# Shaping a minibinder against a bacterial quinone oxidoreductase

The starting design is a helical, 93-residue minibinder that lies across proline-rich loops and neighbouring strands of its target, a bacterial quinone oxidoreductase.

Target sequence: MLASMHAMVLRNPGPDADFVATECPLPTPGSGQVRIRVAASSVNPLDLKLASGQVPLLPPAPCVLHGDVAGVIDAVGDDVLAFSPGDEVLGFAGGVAAHPGALADYMLADERLITRKPRRLSFMEAAALPAVFITAWQALVERGRLEAGQRVLIHGGAGGVGHVALQIARCIGAEVATTVSSDDKARAARDCGADHVIRYREEAVADYVARLTGGEGFDLVFDCVGGDNLAASFAASKLGGRIVTINARTTVDLSPLHAGSRSLEVLSILLPLTAGIGHEQQRQALGKLVELVEEGEFKVRLDERQFDFSEVAEAHRHQASGKAVGKISLVRRQFWDAAQ

Starting design: SPFALFREYFYLVYGDDPDDDDTRAYFAYLINDPDDVFVFSLDFDDDTLGEARQNYDAMYEAYMLMYFINYMRYYYGINDEEAIREEFYEEMR

Backbone model:
């Protein structure tokens, strides 16, 4: 008996990539897996890199992208005890490597990569958070070891990772500085708890380090931008300081790190999906997300433009434009199921 | 058949011309990734990988085979890799 579902399948990875609505087999959860009836997803920079062919980690054909998911469990594998059908969940659980993603009616997820959705969040809000929260939590807490009273610089505080990172740093009790490109983004960063907002096109690194730290530099720099920005991050770090980056596919001169006895940490949240390790760290990060949301002060910043799954190519173009503020949401329309 | 359906999905994503220059360049890029992350994530065995790195026809076939194995795992819950390989080679004749 063949059961089926619909998915938005990537076609022609590369500069001419597009997405095609396609009928696919309905997967059955195996050991340690749940099946999620998908309600929402969101856009991450990884998704664009996968579609363009920049990152060689596409799921097997039919190629279903996007790792952020929120939805309702409709089936569990026989050995799954922590979850039951009807549970509302969120996670970063696929869309890369051997793991088809959330741009479908249903997806399989490893039970270690999901958690119960807090009631305070809509599905759309819940799907916006997993990748960016796991990234920011691991960067600031696990790798950066940020402590109350320390000074942290977060590059790009109005972005998806950045707006979450600001809030985590504030909850820790750090003094929080961030860089932004515009006045609108400066306002967004202040709303998420930045103590100091830097217009980086208007103020050189040496100047804001002098102004905000008395010349000492920051205890921790979280560089969400990476690449050419790494030199600015090295310069902003104090002697013996720590830098965490999420974008290091580049060549950079490390001599400033040696001169200042500084540490550089490079973080990827993909290892559970690419290598089968690191699940516990992601589960712990998602647990902290739920705690912060239930305390009632955690803000989820969604971009004002919302897209359905059939509009994923347009959502990717909006992400690439650089104009989004916060996370771009994707929702599964009721009509996708009802069109039949 | 499951392989026939998988093949249509594979052609949807990558096209049906294995000799297309862009397709060849892309698959060469995948199998030679210096971090081996792609190879590792698809569970390439040493013999299949060794042949794939020696010539493009073996590379294209190996890539399709490894994706078919993962497709059968995900969509059908079938993990008997030897049986899947036998079906693949019979269909590719």
């Amino acid at each position: 008996m063949l059961a089926s579902m619909h998915a938005m399948v990537l076609r022609n990875p590369g500069p001419d990539a597009d997405f095609v609505a396609t009928e696919c087999p309905l997967p059955t959860p195996g050991s340690g897996q749940v099946r999620i009836r998908v309600a929402a997803s969101s856009v991450n920079p990884l998704d664009l890199k996968l579609a363009s062919g920049q990152v060689p980690l596409l799921p097997p054909a039919p190629c279903v992208l996007h790792g952020d998911v929120a939805g309702v469990i409709d089936a569990v594998g026989d050995d799954v005890l922590a979850f039951s059908p009807g549970d509302e969940v969120l996670g970063f659980a696929g869309g890369v490597a051997a793991h088809p993603g959330a741009l479908a009616d249903y997806m399989l997820a490893d039970e270690r990569l999901i958690t119960r959705k807090p009631r305070r969040l809509s599905f759309m809000e819940a799907a916006a958070l997993p990748a960016v929260f796991i990234t920011a939590w691991q960067a600031l807490v696990e790798r950066g070891r940020l402590e109350a009273g320390q000074r942290v610089l977060i590059h790009g505080g109005a972005g998806g990772v950045g707006h979450v990172a600001l809030q985590i740093a504030r909850c820790i009790g750090a003094e929080v500085a961030t860089t932004v490109s515009s006045d609108d983004k400066a306002r967004a960063a202040r709303d998420c708890g930045a103590d100091h907002v830097i217009r980086y096109r208007e103020e050189a690194v040496a100047d804001y380090v002098a102004r905000l730290t008395g010349g000492e530099g920051f205890d921790l720099v979280f560089d969400c931008v990476g690449g050419d920005n790494l030199a600015a991050s090295f310069a902003a770090s104090k002697l013996g300081g720590r830098i965490v980056t999420i974008n290091a596919r580049t060549t950079v001169d490390l001599s400033p790190l040696h001169a200042g006895s500084r540490s550089l940490e490079v973080l990827s949240i993909l290892l559970p999906l690419t290598a089968g390790i690191g699940h516990e760290q992601q589960r712990q990060a998602l647990g902290k997300l739920v705690e912060l949301v239930e305390e009632g002060e955690f803000k989820v910043r969604l971009d004002e433009r919302q897209f359905d799954f059939s509009e994923v190519a347009e959502a990717h173009r909006h992400q690439a434009s650089g104009k989004a503020v916060g996370k771009i949401s994707l929702v599964r329309r009721q009509f996708w199921d009802a069109a039949q | 058949s499951p392989f026939a359906l998988f093949r249509e999905y594979f052609y949807l994503v990558y096209g049906d011309d294995p000799d297309d220059d862009d397709t060849r360049a892309y698959f060469a890029y995948l199998i030679n990734d210096p971090d081996d992350v792609f190879v590792f994530s698809l569970d390439f065995d040493d013999d299949t990988l060794g042949e794939a790195r020696q010539n493009y026809d073996a590379m294209y076939e190996a890539y399709m085979l490894m994706y078919f194995i993962n497709y059968m795992r995900y969509y059908y819950g079938i993990n008997d890799e030897e049986a899947i390989r036998e079906e693949f080679y019979e269909e590719m004749r």

Binder helix 1 rests against the target's N-terminal region, while helices 2 and 5 follow the target loop from Gln54 to Pro62. Helix 3 reaches target Thr274 and Ala275. All structures here are computer models, and all binding effects are predicted from them rather than measured.

Each mutant is built on the best design so far, called the baseline, and compared with it. Edits always refer to the binder.

## Along the proline-rich loop

Binder Tyr67 hydrogen-bonds to the backbone of target Leu58 and lies against Pro59 and Pro60. Is Y67Q better, worse or a tie? Better, by prediction. Glutamine keeps the Pro60 contact and bonds to the backbone of target Leu58, Pro59 and Ala61. Its flexible amide probably suits the loop's exposed backbone more than a ring with one hydroxyl does. Y67Q joins the baseline.

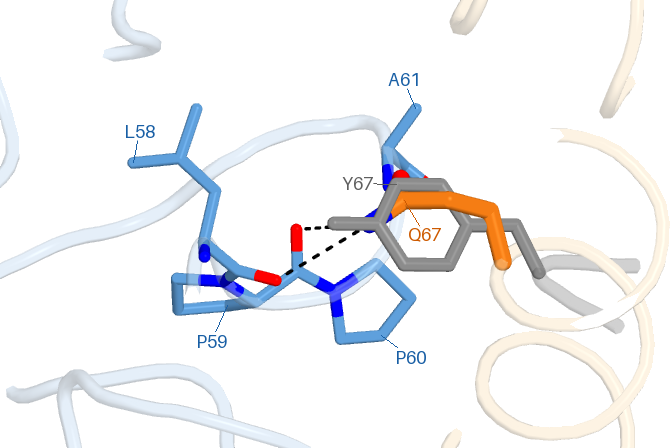
Y67Q beside target Leu58 to Ala61, with the old side chain gray, the new one orange and target residues blue. The close-ups each come from a single predicted structure, whose polar contacts are dashed; the discussion ignores those that don't recur across predictions.

Binder Leu30 touches target Pro56, and binder Phe38 touches target Leu57. Is binding tighter or looser after L30R with F38L? Neither, really, in the model, so the baseline stays. Arg30 keeps the Pro56 contact and adds a hydrogen bond to its backbone, while Leu38 has no lasting contact. A gain and a loss may cancel, or both may be minor.

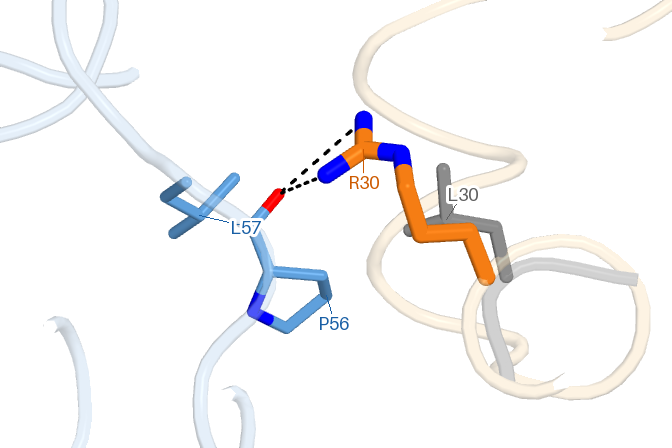
L30R with target Pro56 and Leu57.

Would ordering L30V, which shortens that leucine against target Pro56, give you a better binder? No, an equivalent one is predicted, and Leu30 stays. Valine still reaches the proline, so a smaller hydrophobic group seems sufficient.

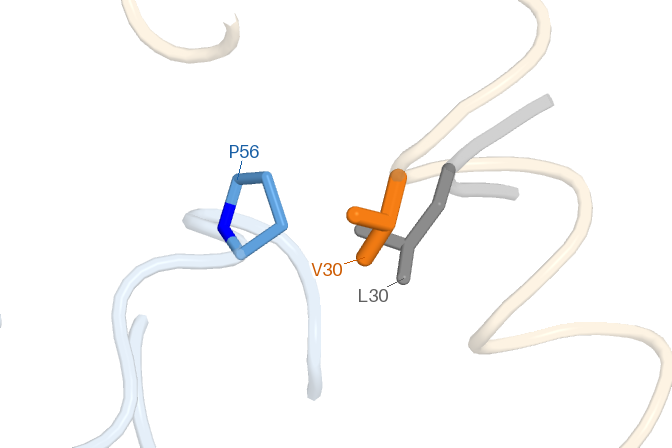
L30V with target Pro56.

## Helix 1 and the target's N-terminal region

Binder Val13 touches target Cys63 and shares a backbone hydrogen bond with target Asn12. Is binding lower or higher after V13Y plus F38L, which replaces the ring on target Leu57? Predicted binding is lower, and neither edit is kept. Tyr13 retains both contacts and adds target Leu10 and Arg11, but Leu38 disengages and binder Gln67 loses its bond to target Leu58. Since F38L is also part of an earlier tie, crowding by tyrosine is the likelier cause, though it is not isolated.

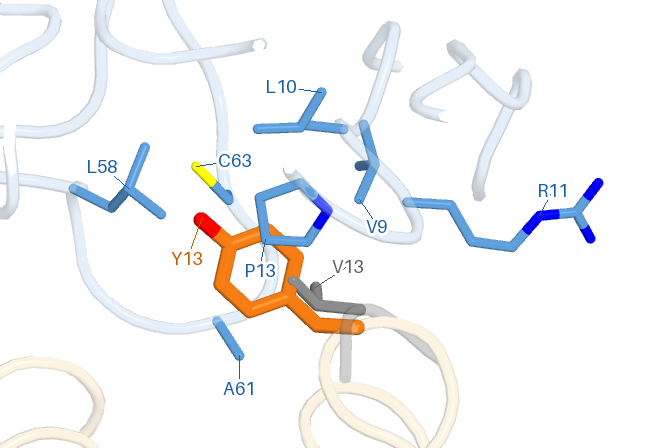
V13Y among target Leu10, Arg11, Pro13 and Cys63.

V13M changes the same valine beside target Cys63, and V37A changes one with no stable target contact. Does the pair rate as better, worse or a tie? A predicted tie, leaving the baseline unchanged. Met13 additionally reaches target Pro13, Leu58 and Ala61, and Ala37 meets target Pro56, but binder Leu12, Tyr14 and Phe38 each lose a contact. Flexible methionine seems to fit, with packing merely redistributed.

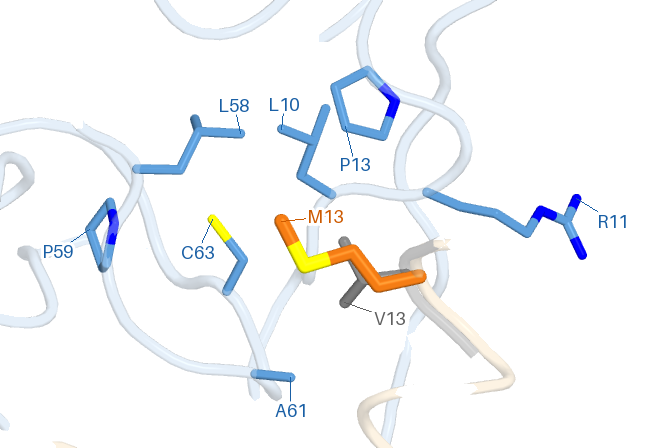
V13M among target Pro13, Leu58, Ala61 and Cys63.

Binder Asp33 only grazes target Arg249. Is binding tighter or looser when D33N accompanies V13F, next to target Asn12 and Cys63? Looser, the model predicts, so both are dropped. Phe13 adds target Leu10, Pro13 and Leu58, Asn33 holds nothing, and binder Leu12, Leu30 and Phe38 lose contacts. As with tyrosine, a rigid ring may displace its neighbours, although removing the charge at 33 could also matter.

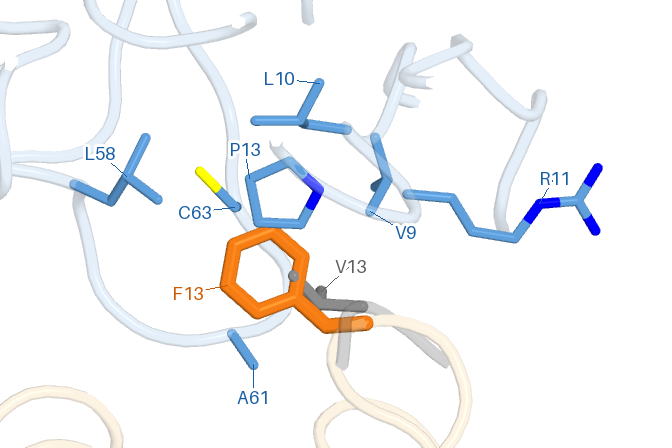
V13F among target Leu10, Pro13, Leu58 and Cys63.

Binder Tyr9 lies against target Thr22, Pro25, Ala61 and Pro62 and bonds to the Glu23 backbone, whereas binder Val37 has no regular partner. Would Y9L with V37L give you a better binder? No, the prediction is an equivalent one, and the baseline holds. Leu9 keeps only target Pro62, and Leu37 brushes target Pro56. Binder Leu5 and Val13 pick up contacts with target prolines, which may compensate for the missing ring.

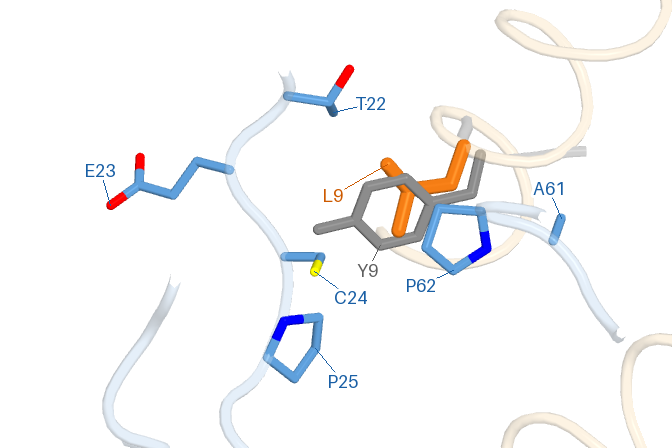
Y9L with target Thr22 to Pro25, Ala61 and Pro62.

Is binding lower or higher after V13T puts a hydroxyl where valine meets target Cys63? It is computed to be essentially the same, so valine stays. Thr13 keeps the backbone bond to target Asn12 and adds a bond to the backbone of target Leu10. That may only repay the cost of taking the hydroxyl out of water.

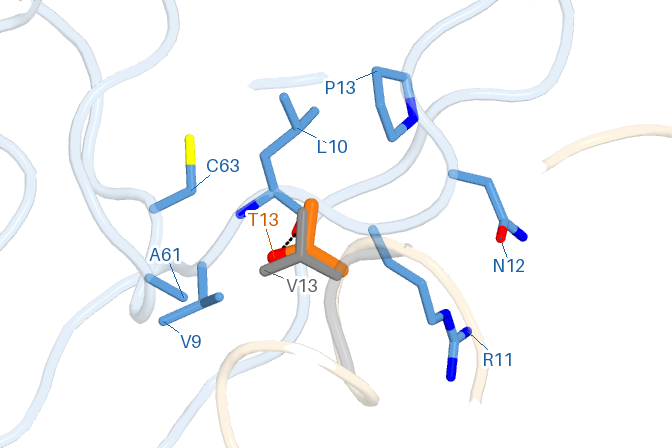
V13T with target Leu10, Asn12, Pro13 and Cys63.

And is V13A, which trims the side chain touching target Cys63, better, worse or a tie? The model calls a tie, and the edit is not adopted. Ala13 loses the packing but keeps the bond to target Asn12, suggesting that this position contributes mainly through its backbone.

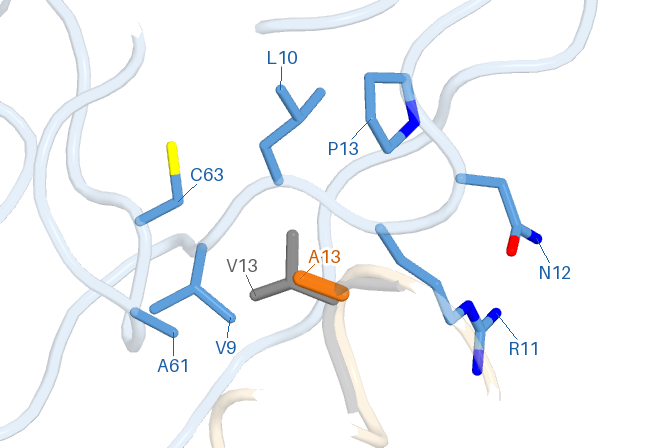
V13A with target Asn12, Pro13, Ala61 and Cys63.

## Helix 3 and its surroundings

Binder Asp36 makes only glancing contact with target Arg249. Tighter or looser binding after D36A? Neither, really, by prediction, so the baseline is unchanged. Ala36 just brushes target Pro56. Trading one faint contact for another seems to matter little, even with the charge gone.

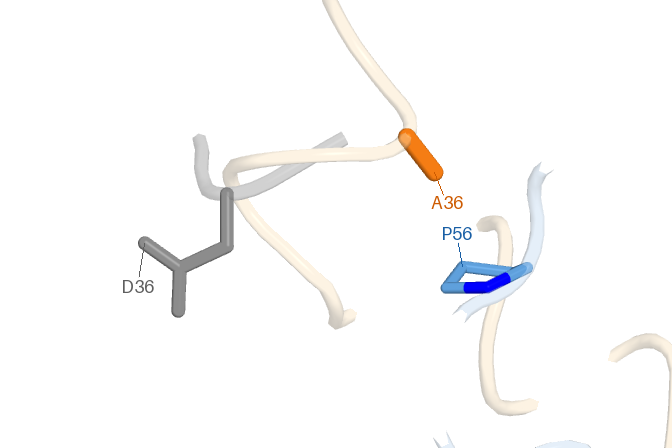
D36A with target Pro56, the old binder laid onto the new pose.

Would ordering D36F, which puts a ring in place of that aspartate near target Arg249, give you a better binder? Yes, a better one as modelled, and D36F enters the baseline. The ring merely skims target Pro56 and Leu57, so its own contacts explain little. Nearby, binder Asp35 gains a salt bridge to target Arg249, binder Asp33 meets target Pro56, and binder Val39 replaces Phe38 against target Leu57. Since alanine also removes the charge and only ties, the benefit may come from the helix settling differently around the larger side chain.

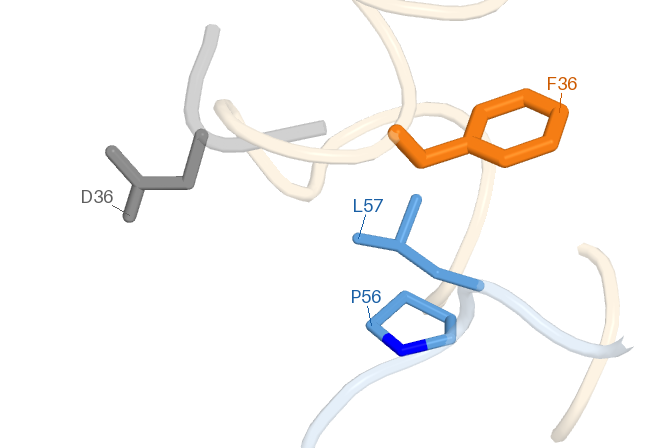
D36F with target Pro56 and Leu57, the old binder laid onto the new pose.

Binder Phe38 and Leu42 both now rest on target Ala275. Is binding lower or higher after F38A with L42Q? It is expected to be higher, and both edits are carried forward. Ala38 makes no persistent contact, while Gln42 hydrogen-bonds to the backbone of target Thr274. An amide may suit this spot better than hydrophobic bulk, but neither edit can be credited alone.

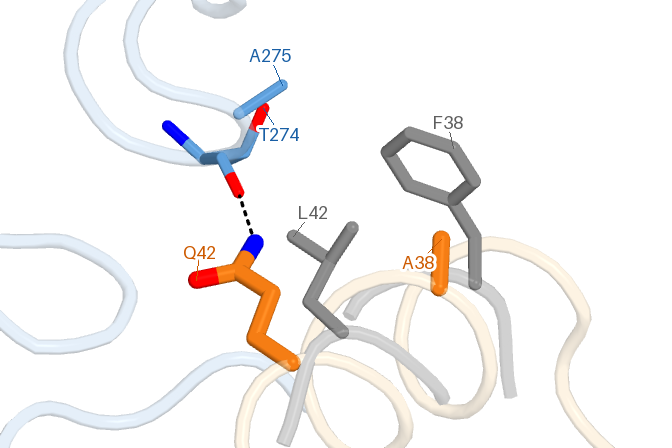
L42Q and F38A with target Thr274 and Ala275.

## Across helices 1, 3 and 5

Binder Tyr14 sits against target Pro13 and Leu58, and binder Gln42 bonds to target Thr274. Is Y14H with Q42M better, worse or a tie? Worse, by prediction, so the baseline stands. His14 only brushes the tyrosine's partners, and Met42, lacking the amide, lets go of the target. Either loss could be responsible.

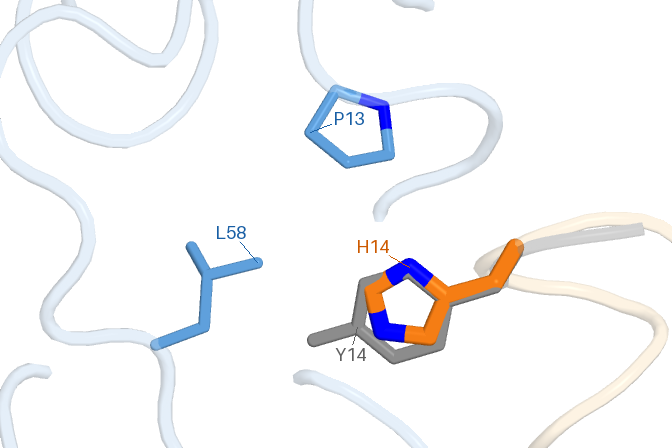
Y14H with target Pro13 and Leu58.

Binder Tyr74 nestles against target Pro27, Pro100 and Leu108 and bonds to the Leu108 backbone. Is binding tighter or looser after Y74L, paired with Q42E at the target Thr274 contact? Looser in the model, and neither is kept. Leu74 touches target Pro60 and Pro100 and makes a backbone bond with target Thr28, but gives up Pro27 and Leu108. Glu42 loses its hold, perhaps because a carboxylate cannot donate a hydrogen bond. The two effects cannot be separated.

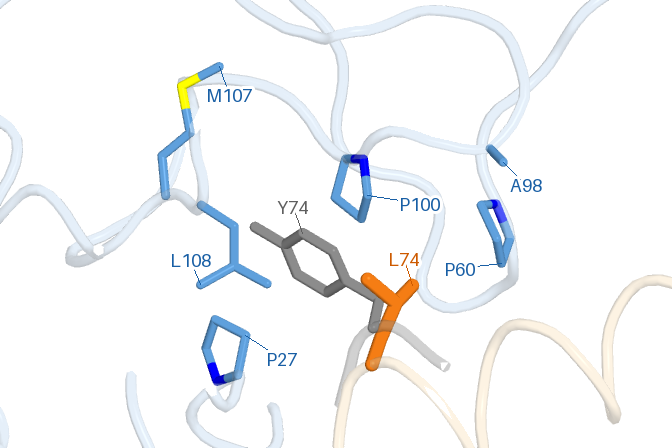
Y74L with target Pro27, Pro60, Pro100 and Leu108.

## The whole interface

The best design carries Y67Q, D36F, F38A and L42Q, and is predicted to bind far better than the start.

Final design: SPFALFREYFYLVYGDDPDDDDTRAYFAYLINDPDFVAVFSQDFDDDTLGEARQNYDAMYEAYMLMQFINYMRYYYGINDEEAIREEFYEEMR

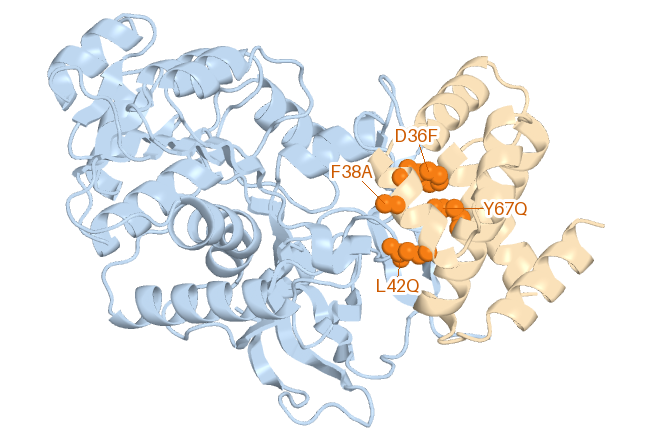
The final complex, with the target pale blue, the binder pale orange and changed side chains as orange spheres.

The predictions favor a binder that covers the target's prolines with tyrosines and offers amides to its exposed backbone. That means glutamine at binder position 67, glutamine at 42 together with alanine at 38, and retained tyrosines at 14 and 74, although those two are changed only alongside 42. They also favor phenylalanine at 36, with binder Asp35 near target Arg249.

Binder positions 9 and 30 appear tolerant. Position 13 accepts small or flexible side chains, but both mutants with an aromatic ring there fare worse. The predictions argue against that bulk, and against assuming that extra contacts mean tighter binding.